# Designing a nanobody against acylphosphatase

Target, acylphosphatase from Desulfobulbales: MSAQRMRALVHGQVQGVFFREHTRRQAHALDLRGWVRNRPDGTVETVFEGTPQSVSRMSSWLWLGSPMARVLRVETNEEVIGDLLPSGFEIRF

Starting nanobody (VHH), numbered sequentially: EVQLVESGGGLVQAGESLRLSCAASGSSIATAPAGWYRQPPGKQREGVAAIDILDTTDYAESVKGRFAISKANAKNTVYLQMNSLRPEDTAVYYCKVAANSRPYWGQGTQVTVSS

Co-folded model of the target and the binder:
Amino acid sequence: MSAQRMRALVHGQVQGVFFREHTRRQAHALDLRGWVRNRPDGTVETVFEGTPQSVSRMSSWLWLGSPMARVLRVETNEEVIGDLLPSGFEIRF
Amino acid sequence: EVQLVESGGGLVQAGESLRLSCAASGSSIATAPAGWYRQPPGKQREGVAAIDILDTTDYAESVKGRFAISKANAKNTVYLQMNSLRPEDTAVYYCKVAANSRPYWGQGTQVTVSS
């Protein structure tokens, strides 16, 4: 298997705690492409694509989050890879 | 399945040190990110220290320079070294390991720092 794409929605006290910056750091370390954003409902949404191993490790890390985050729930859904994501990993607004 | 057991808590005087241990069983935590959290009396649980998938450490501002998180993969254990303890560090301390796309928590260990 070449690549897997995962969408995750992170619930809890996860905004205003540098969650997006820490997500980008993990994604870079794992050679994932994608993005992360704060949603208006207080959740953090992220899409990440790469090897199944890297996707699995990111999915696990999201349950920890940034040091000051209080992660209560992570919802994940595998997506069919259609549109090409930009290279690298971006913070989106 | 991963199980976590904290130890090393207790009653100490201000200025002293403690080392908390979080021993994992059931599977290896070598590649798993981990963190320490604490719940002071009457307050919400708050993050204290974290070690990520590249072993990069981060700390709450209130403990930076005094606490150190580490992992001993050969012992399947996460540590929190707590130096220069203060009464405001009094709390139940919990370790958390994030693996298998889920969180694992220990039962907590009480740390009480008297003046």

All structures and binding outcomes here are computed predictions, not measurements.

## Candidate 1

Q: In the starting design, our first baseline, binder Gly35 grazes target Leu64, and Ile53 in CDR2 rests against target Gln26, Leu30 and Trp61. True or false: p.Gly35Tyr/p.Ile53Asp would cost the binder some of its predicted binding.

A: True, and the predicted loss is large. No reliable complex emerges. Tyrosine may crowd the interface, and aspartate puts a charge against a largely hydrophobic patch, so either could be responsible. The baseline stays.

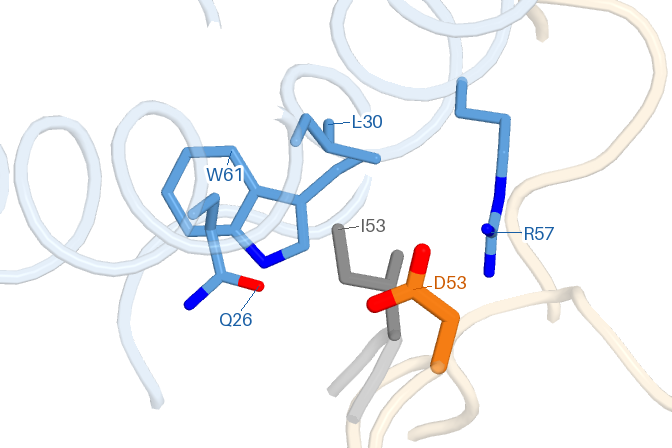
Binder p.Ile53Asp, laid onto the earlier pose near target Gln26, Leu30, Arg57 and Trp61, with the old side chain gray, the new one orange and target residues blue. The close-ups each come from a single predicted structure, whose polar contacts are dashed; the text follows the consensus of the predictions, so the two can differ.

## Candidate 2

Q: Binder Gly35 in CDR1 and Thr56 in CDR2 only brush target Leu64 and Arg25, respectively. Should p.Gly35Tyr/p.Thr56Asp go into the affinity-maturation round?

A: No; it seems to undermine predicted binding severely. Again the binder finds no dependable placement. Tyr35 is common to both candidates, which suggests there is little room for its ring, although it is never tested alone.

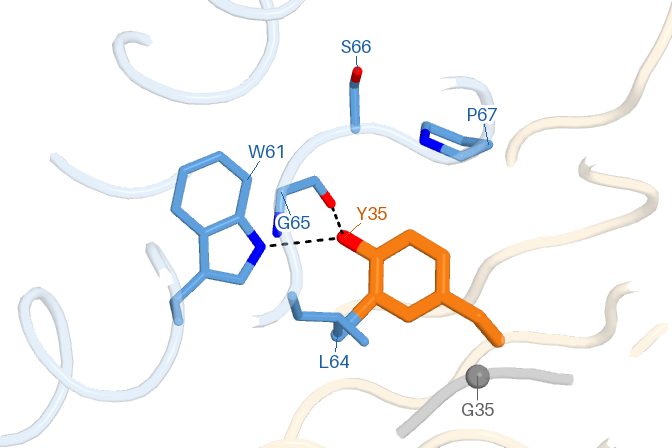
Binder p.Gly35Tyr near target Trp61, Leu64, Gly65, Ser66 and Pro67.

## Candidate 3

Q: In the binder's CDR3, Arg102 skims target Trp63 and Pro103 lies against it. Can I order p.Arg102Trp/p.Pro103Tyr without worrying about losing binding?

A: No, predicted binding drops sharply, and the model cannot settle on a complex. Aromatic rings can stack with tryptophan, but these may be too bulky, or the loop may need proline's rigidity.

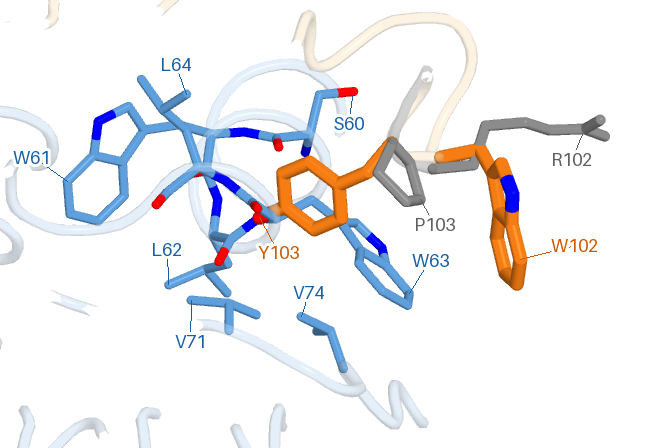
Binder p.Arg102Trp/p.Pro103Tyr, laid onto the earlier pose near target Trp63 and its neighbors.

## Candidate 4

Q: Binder Tyr59 in CDR2 has a glancing contact with target Met68, while Pro103 leans on target Trp63. Could I trouble you to assess whether p.Tyr59Thr/p.Pro103Leu makes this a better or a worse binder?

A: A much worse binder, by prediction, with no trustworthy arrangement on the target. Leucine keeps position 103 hydrophobic but frees its backbone. Losing proline is a plausible cause, though Thr59 may contribute.

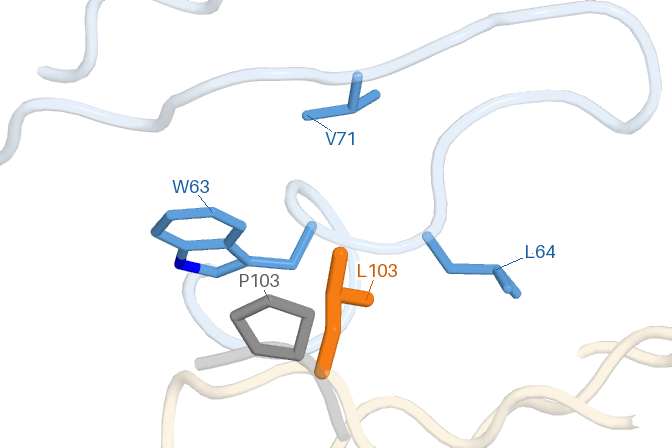
Binder p.Pro103Leu near target Trp63, Leu64 and Val71.

## Candidate 5

Q: Binder Ala50 in CDR2 sits against target Pro67. True or false: p.Ala50Val would cost the binder some of its predicted binding.

A: False; it is predicted to gain binding. Val50 keeps Pro67 and also reaches target Leu64, probably filling a small hydrophobic gap with its extra methyl groups. That appears to outweigh contacts lost between binder Ala60 and target Met68, and between binder Ala98 and target Leu64. This becomes the baseline.

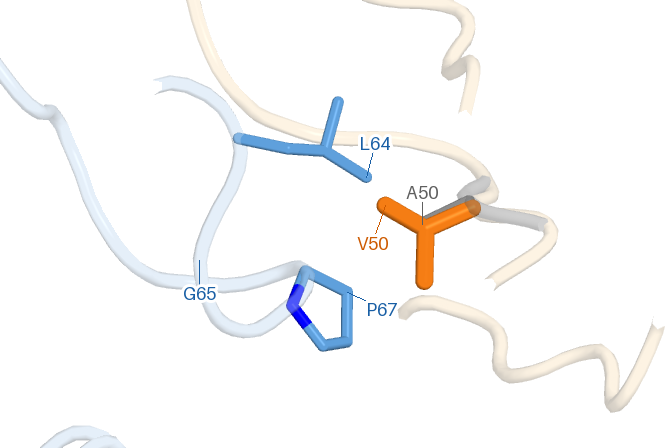
Binder p.Ala50Val near target Leu64, Gly65 and Pro67.

## Candidate 6

Q: Binder Ser101 in CDR3 hydrogen-bonds through its backbone to target Ser60 and Trp63. Should p.Ser101Gly go into the affinity-maturation round?

A: No; it is predicted to weaken binding. Gly101 keeps the same bonds, so the contacts do not explain the loss. Glycine's flexibility may make the loop more costly to hold in place.

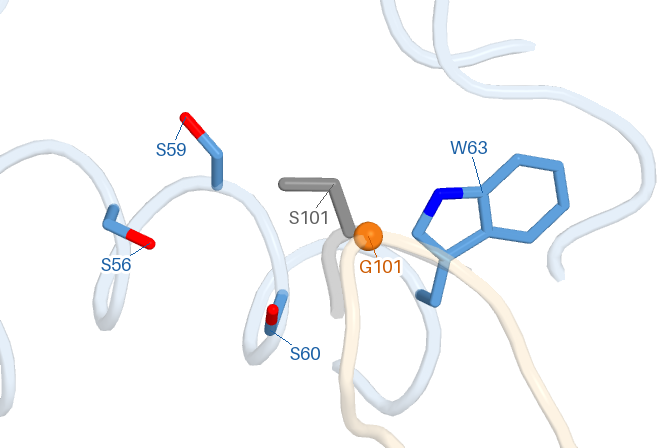
Binder p.Ser101Gly near target Ser56, Ser59, Ser60 and Trp63.

## Candidate 7

Q: The backbone of binder Asn100 hydrogen-bonds to target Ser60, and binder Arg102 lightly touches target Trp63. Can I order p.Asn100Glu/p.Arg102Pro without worrying about losing binding?

A: No, expect binding to fall steeply. Pro102 settles against Trp63, but Glu100 makes no lasting contact. Binder Ser101 trades its backbone bond to Trp63 for a different hydrogen bond to that residue, while binder Pro33 and Ile53 lose packing with target Leu64 and Gln26, respectively. One or both changes may reshape CDR3 and shift the binder.

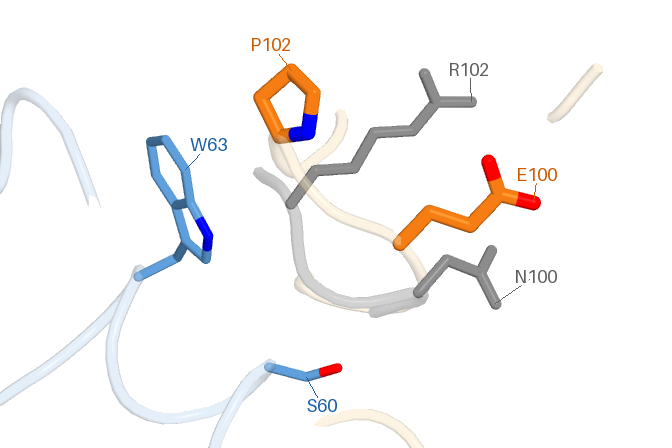
Binder p.Asn100Glu/p.Arg102Pro near target Ser60 and Trp63.

## Candidate 8

Q: Binder Ile53 contacts target Gln26 and Leu30, with a backbone hydrogen bond to Gln26, and binder Leu54 rests on target Ala29. Could I trouble you to assess whether p.Ile53Phe/p.Leu54Arg makes this a better or a worse binder?

A: Neither; predicted binding stays comparable. Phe53 gives up Gln26 and lies against target Ala29, Leu30 and Arg57, while Arg54 hydrogen-bonds to the backbone of Ala29. The gains and losses may cancel. The baseline is unchanged.

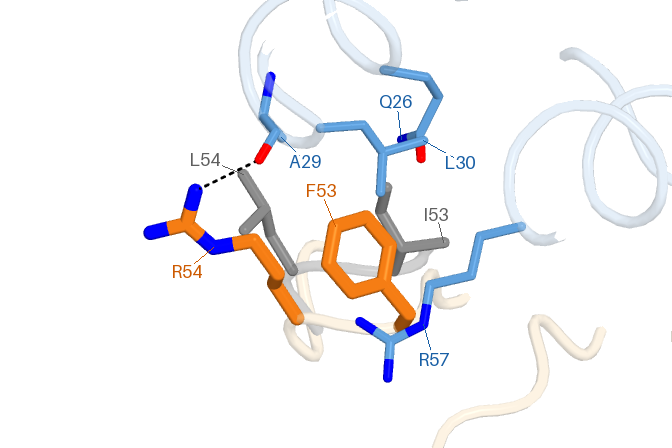
Binder p.Ile53Phe/p.Leu54Arg near target Gln26, Ala29, Leu30 and Arg57.

## Candidate 9

Q: Binder Leu54 in CDR2 meets the target at Ala29, in a helix. True or false: p.Leu54Phe would cost the binder some of its predicted binding.

A: True, predicted binding declines. Phe54 covers target Leu30 as well as Ala29, but neighboring binder Ile53 exchanges its packing with target Gln26 for Arg57. In this setting, the larger ring may nudge its neighbor out of a better fit.

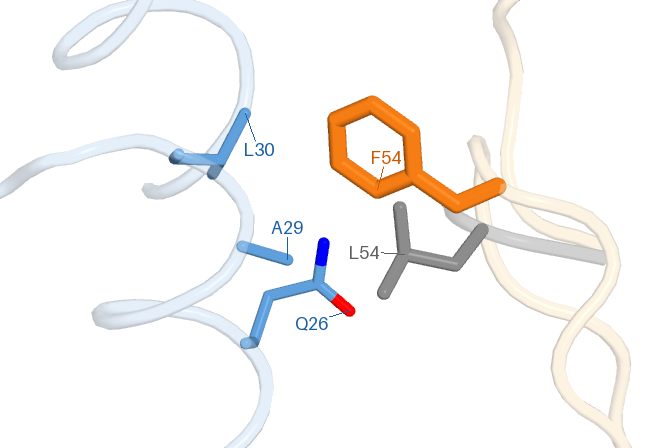
Binder p.Leu54Phe near target Gln26, Ala29 and Leu30.

## Candidate 10

Q: Binder Ile53 lies against target Gln26 and Leu30, bonding to Gln26 through its backbone. Binder Ser101 makes backbone hydrogen bonds to target Ser60 and Trp63. Should p.Ile53Leu/p.Ser101His go into the affinity-maturation round?

A: Yes; it seems to boost predicted binding. Both positions keep their backbone bonds. Leu53 nestles against target Leu30, Arg57 and Trp61. His101 adds hydrogen bonds to target Ser56, including its backbone, and lies along target Ser59 and Ser60. Leucine's shape may suit the hydrophobic patch, and histidine's polar ring the serine-rich helix, but this candidate cannot divide the credit. Both enter the baseline.

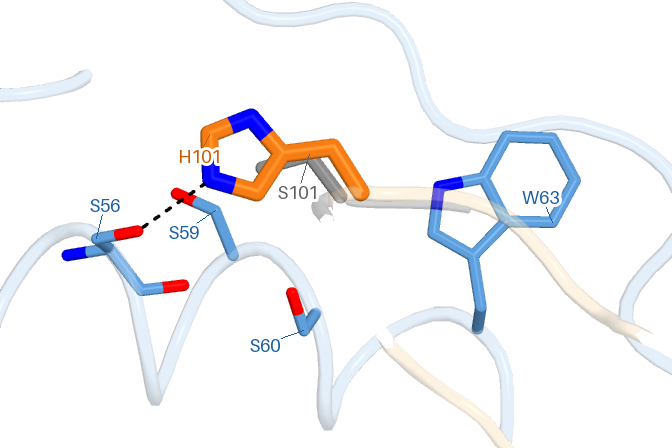
Binder p.Ser101His near target Ser56, Ser59, Ser60 and Trp63.

## Candidate 11

Q: Binder Pro103 still sits against target Trp63. Can I order p.Pro103Ile without worrying about losing binding?

A: No, binding is predicted to drop heavily, and no credible complex forms. This change stands alone, so hydrophobicity is evidently not enough here. Proline's compact ring probably both fits Trp63 and holds CDR3 in shape.

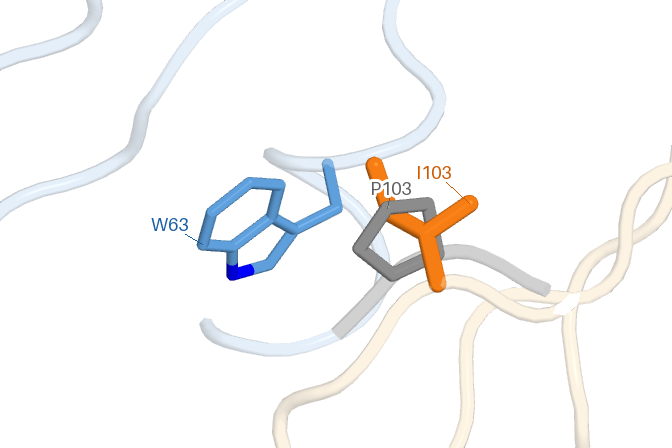
Binder p.Pro103Ile near target Trp63.

## Candidate 12

Q: Binder Pro33 in CDR1 contacts target Trp61 and Leu64, and binder Leu54 contacts target Ala29. Could I trouble you to assess whether p.Pro33Ala/p.Leu54Phe makes this a better or a worse binder?

A: A better binder, by prediction. Ala33 only skims Trp61 and Leu64, while Phe54 spans target Ala29 and Leu30. Binder Leu53 gains packing with target Gln26, although binder Asp52 loses its hydrogen bond to that residue.

The same phenylalanine was unfavorable in candidate 9, so context seems to matter. Ala33, or the Leu53 and His101 adopted since, may let the ring fit without displacing position 53. Both changes join the baseline.

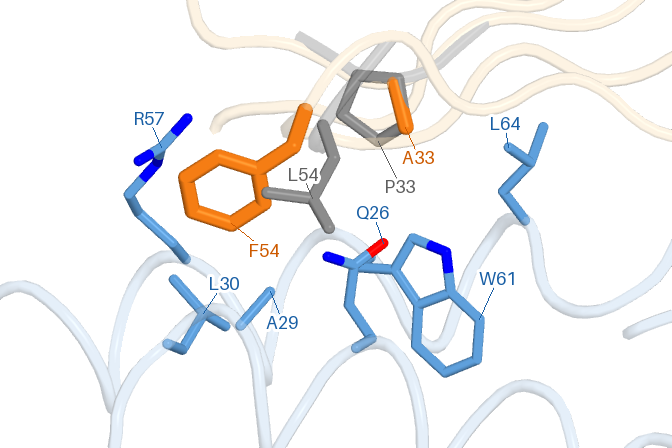
Binder p.Pro33Ala/p.Leu54Phe near target Gln26, Ala29, Leu30, Arg57, Trp61 and Leu64.

## Candidate 13

Q: Binder Leu53 touches target Gln26, Leu30, Arg57 and Trp61, with a backbone bond to Gln26. Binder Asp58 in CDR2 hydrogen-bonds to target His22 and touches Pro67. True or false: p.Leu53Phe/p.Asp58Trp would cost the binder some of its predicted binding.

A: True, by a wide margin in the prediction. Phe53 retains only Arg57 and Trp61, and Trp58 lies against His22 and Pro67 without the hydrogen bond. Binder Thr31 loses its backbone bond to target Arg57, and binder His101 loosens from target Ser56 and Ser60. The added bulk may shift the whole binder. Phe53 was tolerated in candidate 8, so it cannot simply take the blame.

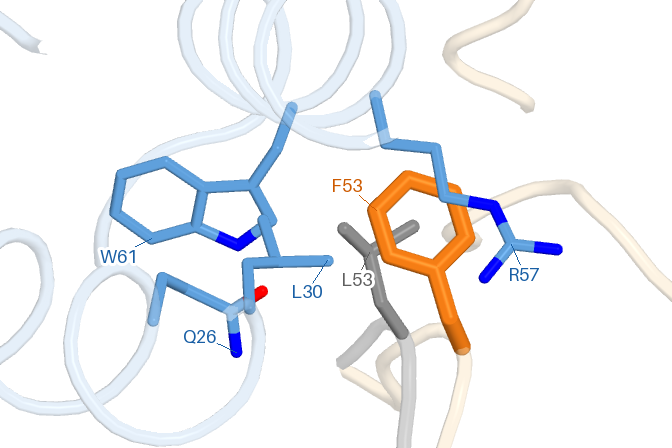
Binder p.Leu53Phe near target Gln26, Leu30, Arg57 and Trp61.

## Candidate 14

Q: Binder Leu53 sits among target Gln26, Leu30, Arg57 and Trp61, and binder Pro103 meets target Trp63. Should p.Leu53Val/p.Pro103Gln go into the affinity-maturation round?

A: No; it is expected to undermine binding badly. Val53 holds no stable contact, probably because it is too short. Gln103 keeps Trp63 and hydrogen-bonds to the backbone of target Val71. Binder Ala33 gains contact with target Leu64, but binder Tyr37 loses it, and binder Thr31 loses its bond to target Arg57. Both changes may contribute.

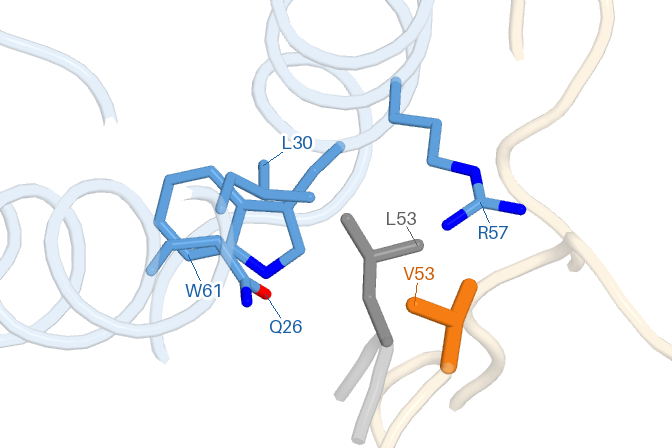
Binder p.Leu53Val near target Gln26, Leu30, Arg57 and Trp61.

## Candidate 15

Q: Binder Tyr59 now just brushes target Pro67. Can I order p.Tyr59Ala without worrying about losing binding?

A: Yes, predicted binding should hold steady. Ala59 makes the same faint contact, suggesting that the ring adds little to the interface and that losing Pro103 was the likelier problem in candidate 4. The baseline keeps Tyr59.

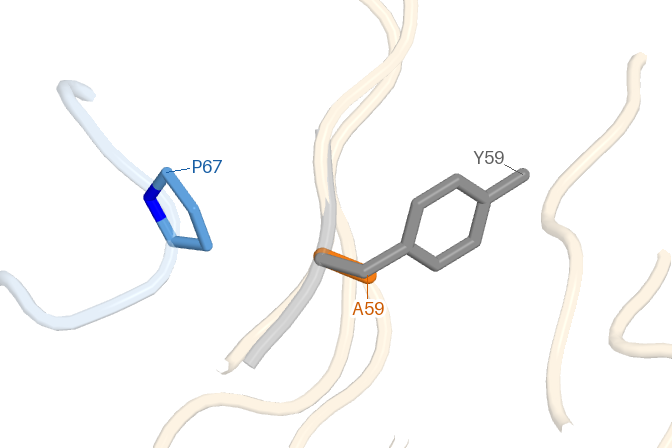
Binder p.Tyr59Ala near target Pro67.

## Candidate 16

Q: Binder Gly35 grazes target Leu64, and binder Val50 fits against target Leu64 and Pro67. Could I trouble you to assess whether p.Gly35Ser/p.Val50Phe makes this a better or a worse binder?

A: A far worse binder, as modelled. Ser35 still only grazes Leu64, while Phe50 spreads along the target loop from Leu64 to Pro67. Binder Arg45 and Asp52 gain hydrogen bonds to target Arg70 and Gln26, respectively, but binder Tyr37 and Leu53 lose their packing with target Leu64 and Gln26. The ring may overfill the space that valine fits, though Ser35 is not cleared.

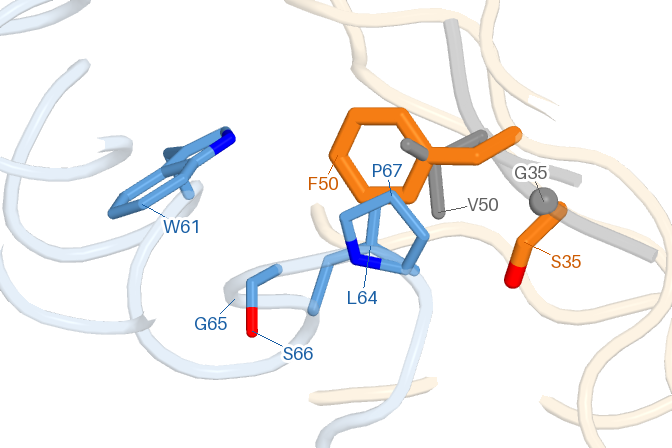
Binder p.Gly35Ser/p.Val50Phe near target Trp61, Leu64, Gly65, Ser66 and Pro67.

## Candidate 17

Q: Binder Phe54 covers target Ala29 and Leu30, and binder Pro103 rests on target Trp63. True or false: p.Phe54Gly/p.Pro103Gln would cost the binder some of its predicted binding.

A: True, predicted binding weakens. Gly54 has no persistent contact. Gln103 again touches Trp63 and bonds to target Val71, with the same shifts at binder Thr31, Ala33 and Tyr37 as in candidate 14. Binder Asp52 gains a salt bridge to target Arg25, and binder Thr56 moves against that arginine, but the total still falls short. The loss is milder than in candidate 14, hinting that Leu53 matters more than Phe54.

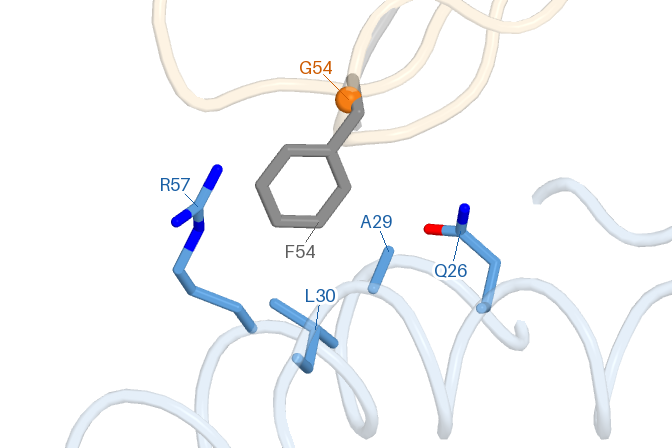
Binder p.Phe54Gly near target Gln26, Ala29, Leu30 and Arg57.

## Candidate 18

Q: Binder Leu53 contacts target Gln26, Leu30, Arg57 and Trp61, and its backbone bonds to Gln26. Should p.Leu53Ile go into the affinity-maturation round?

A: No; it seems to reduce predicted binding. Ile53 keeps its packing with Gln26, Leu30 and Arg57 but loses Trp61 and the backbone bond. Binder Thr31 also loses its bond to target Arg57. The isomers are the same size, so shape is the likely reason: leucine branches farther from the backbone.

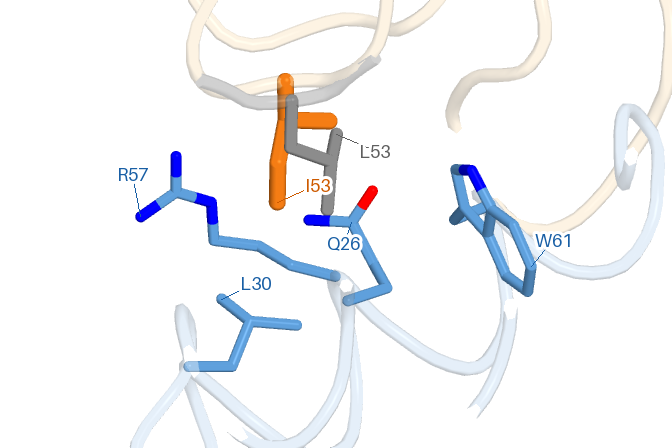
Binder p.Leu53Ile near target Gln26, Leu30, Arg57 and Trp61.

## What this target wants

The best design is candidate 12, which carries p.Pro33Ala/p.Ala50Val/p.Ile53Leu/p.Leu54Phe/p.Ser101His. Its interface is modelled with confidence, and it is predicted to bind far better than the start.

Final sequence: EVQLVESGGGLVQAGESLRLSCAASGSSIATAAAGWYRQPPGKQREGVAVIDLFDTTDYAESVKGRFAISKANAKNTVYLQMNSLRPEDTAVYYCKVAANHRPYWGQGTQVTVSS

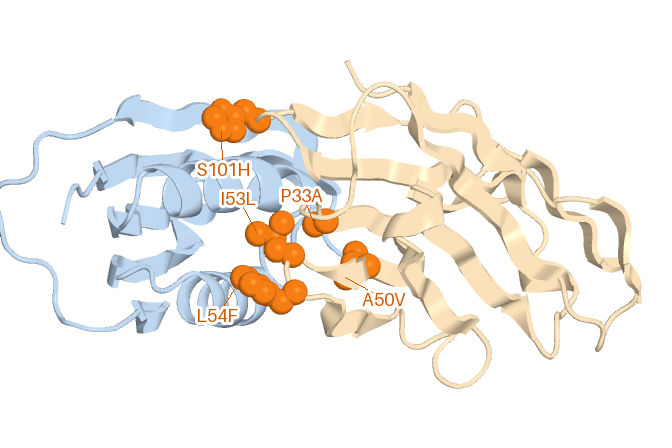
The whole final complex, with the target pale blue, the binder pale orange and side chains that differ from the start as orange spheres.

The predictions favor closely fitted hydrophobic side chains in the binder's CDR2: valine at 50 against target Leu64 and Pro67, and leucine at 53 among target Gln26, Leu30, Arg57 and Trp61. Phenylalanine at 54 covers target Ala29 and Leu30, but is favored only in the design that also has Ala33, Leu53 and His101.

In CDR3, they favor keeping binder Pro103 against target Trp63, along with the backbone bonds of positions 100 and 101 to the target helix. Binder His101 adds polar contact with target Ser56, though its benefit is never isolated. Binder Tyr37, Lys96 and Ala98 gather around target Leu64, and binder Asp58 bonds to target His22, while position 59 can lose its ring.

The predictions argue against replacing binder Pro103, putting glycine at 101 or returning to isoleucine at 53. Paired changes also caution against enlarging Gly35, placing large rings at 50 or 58, and using a short or charged side chain at 53. Added contacts are no guarantee of stronger predicted binding, especially when they come at the expense of a neighbor's fit.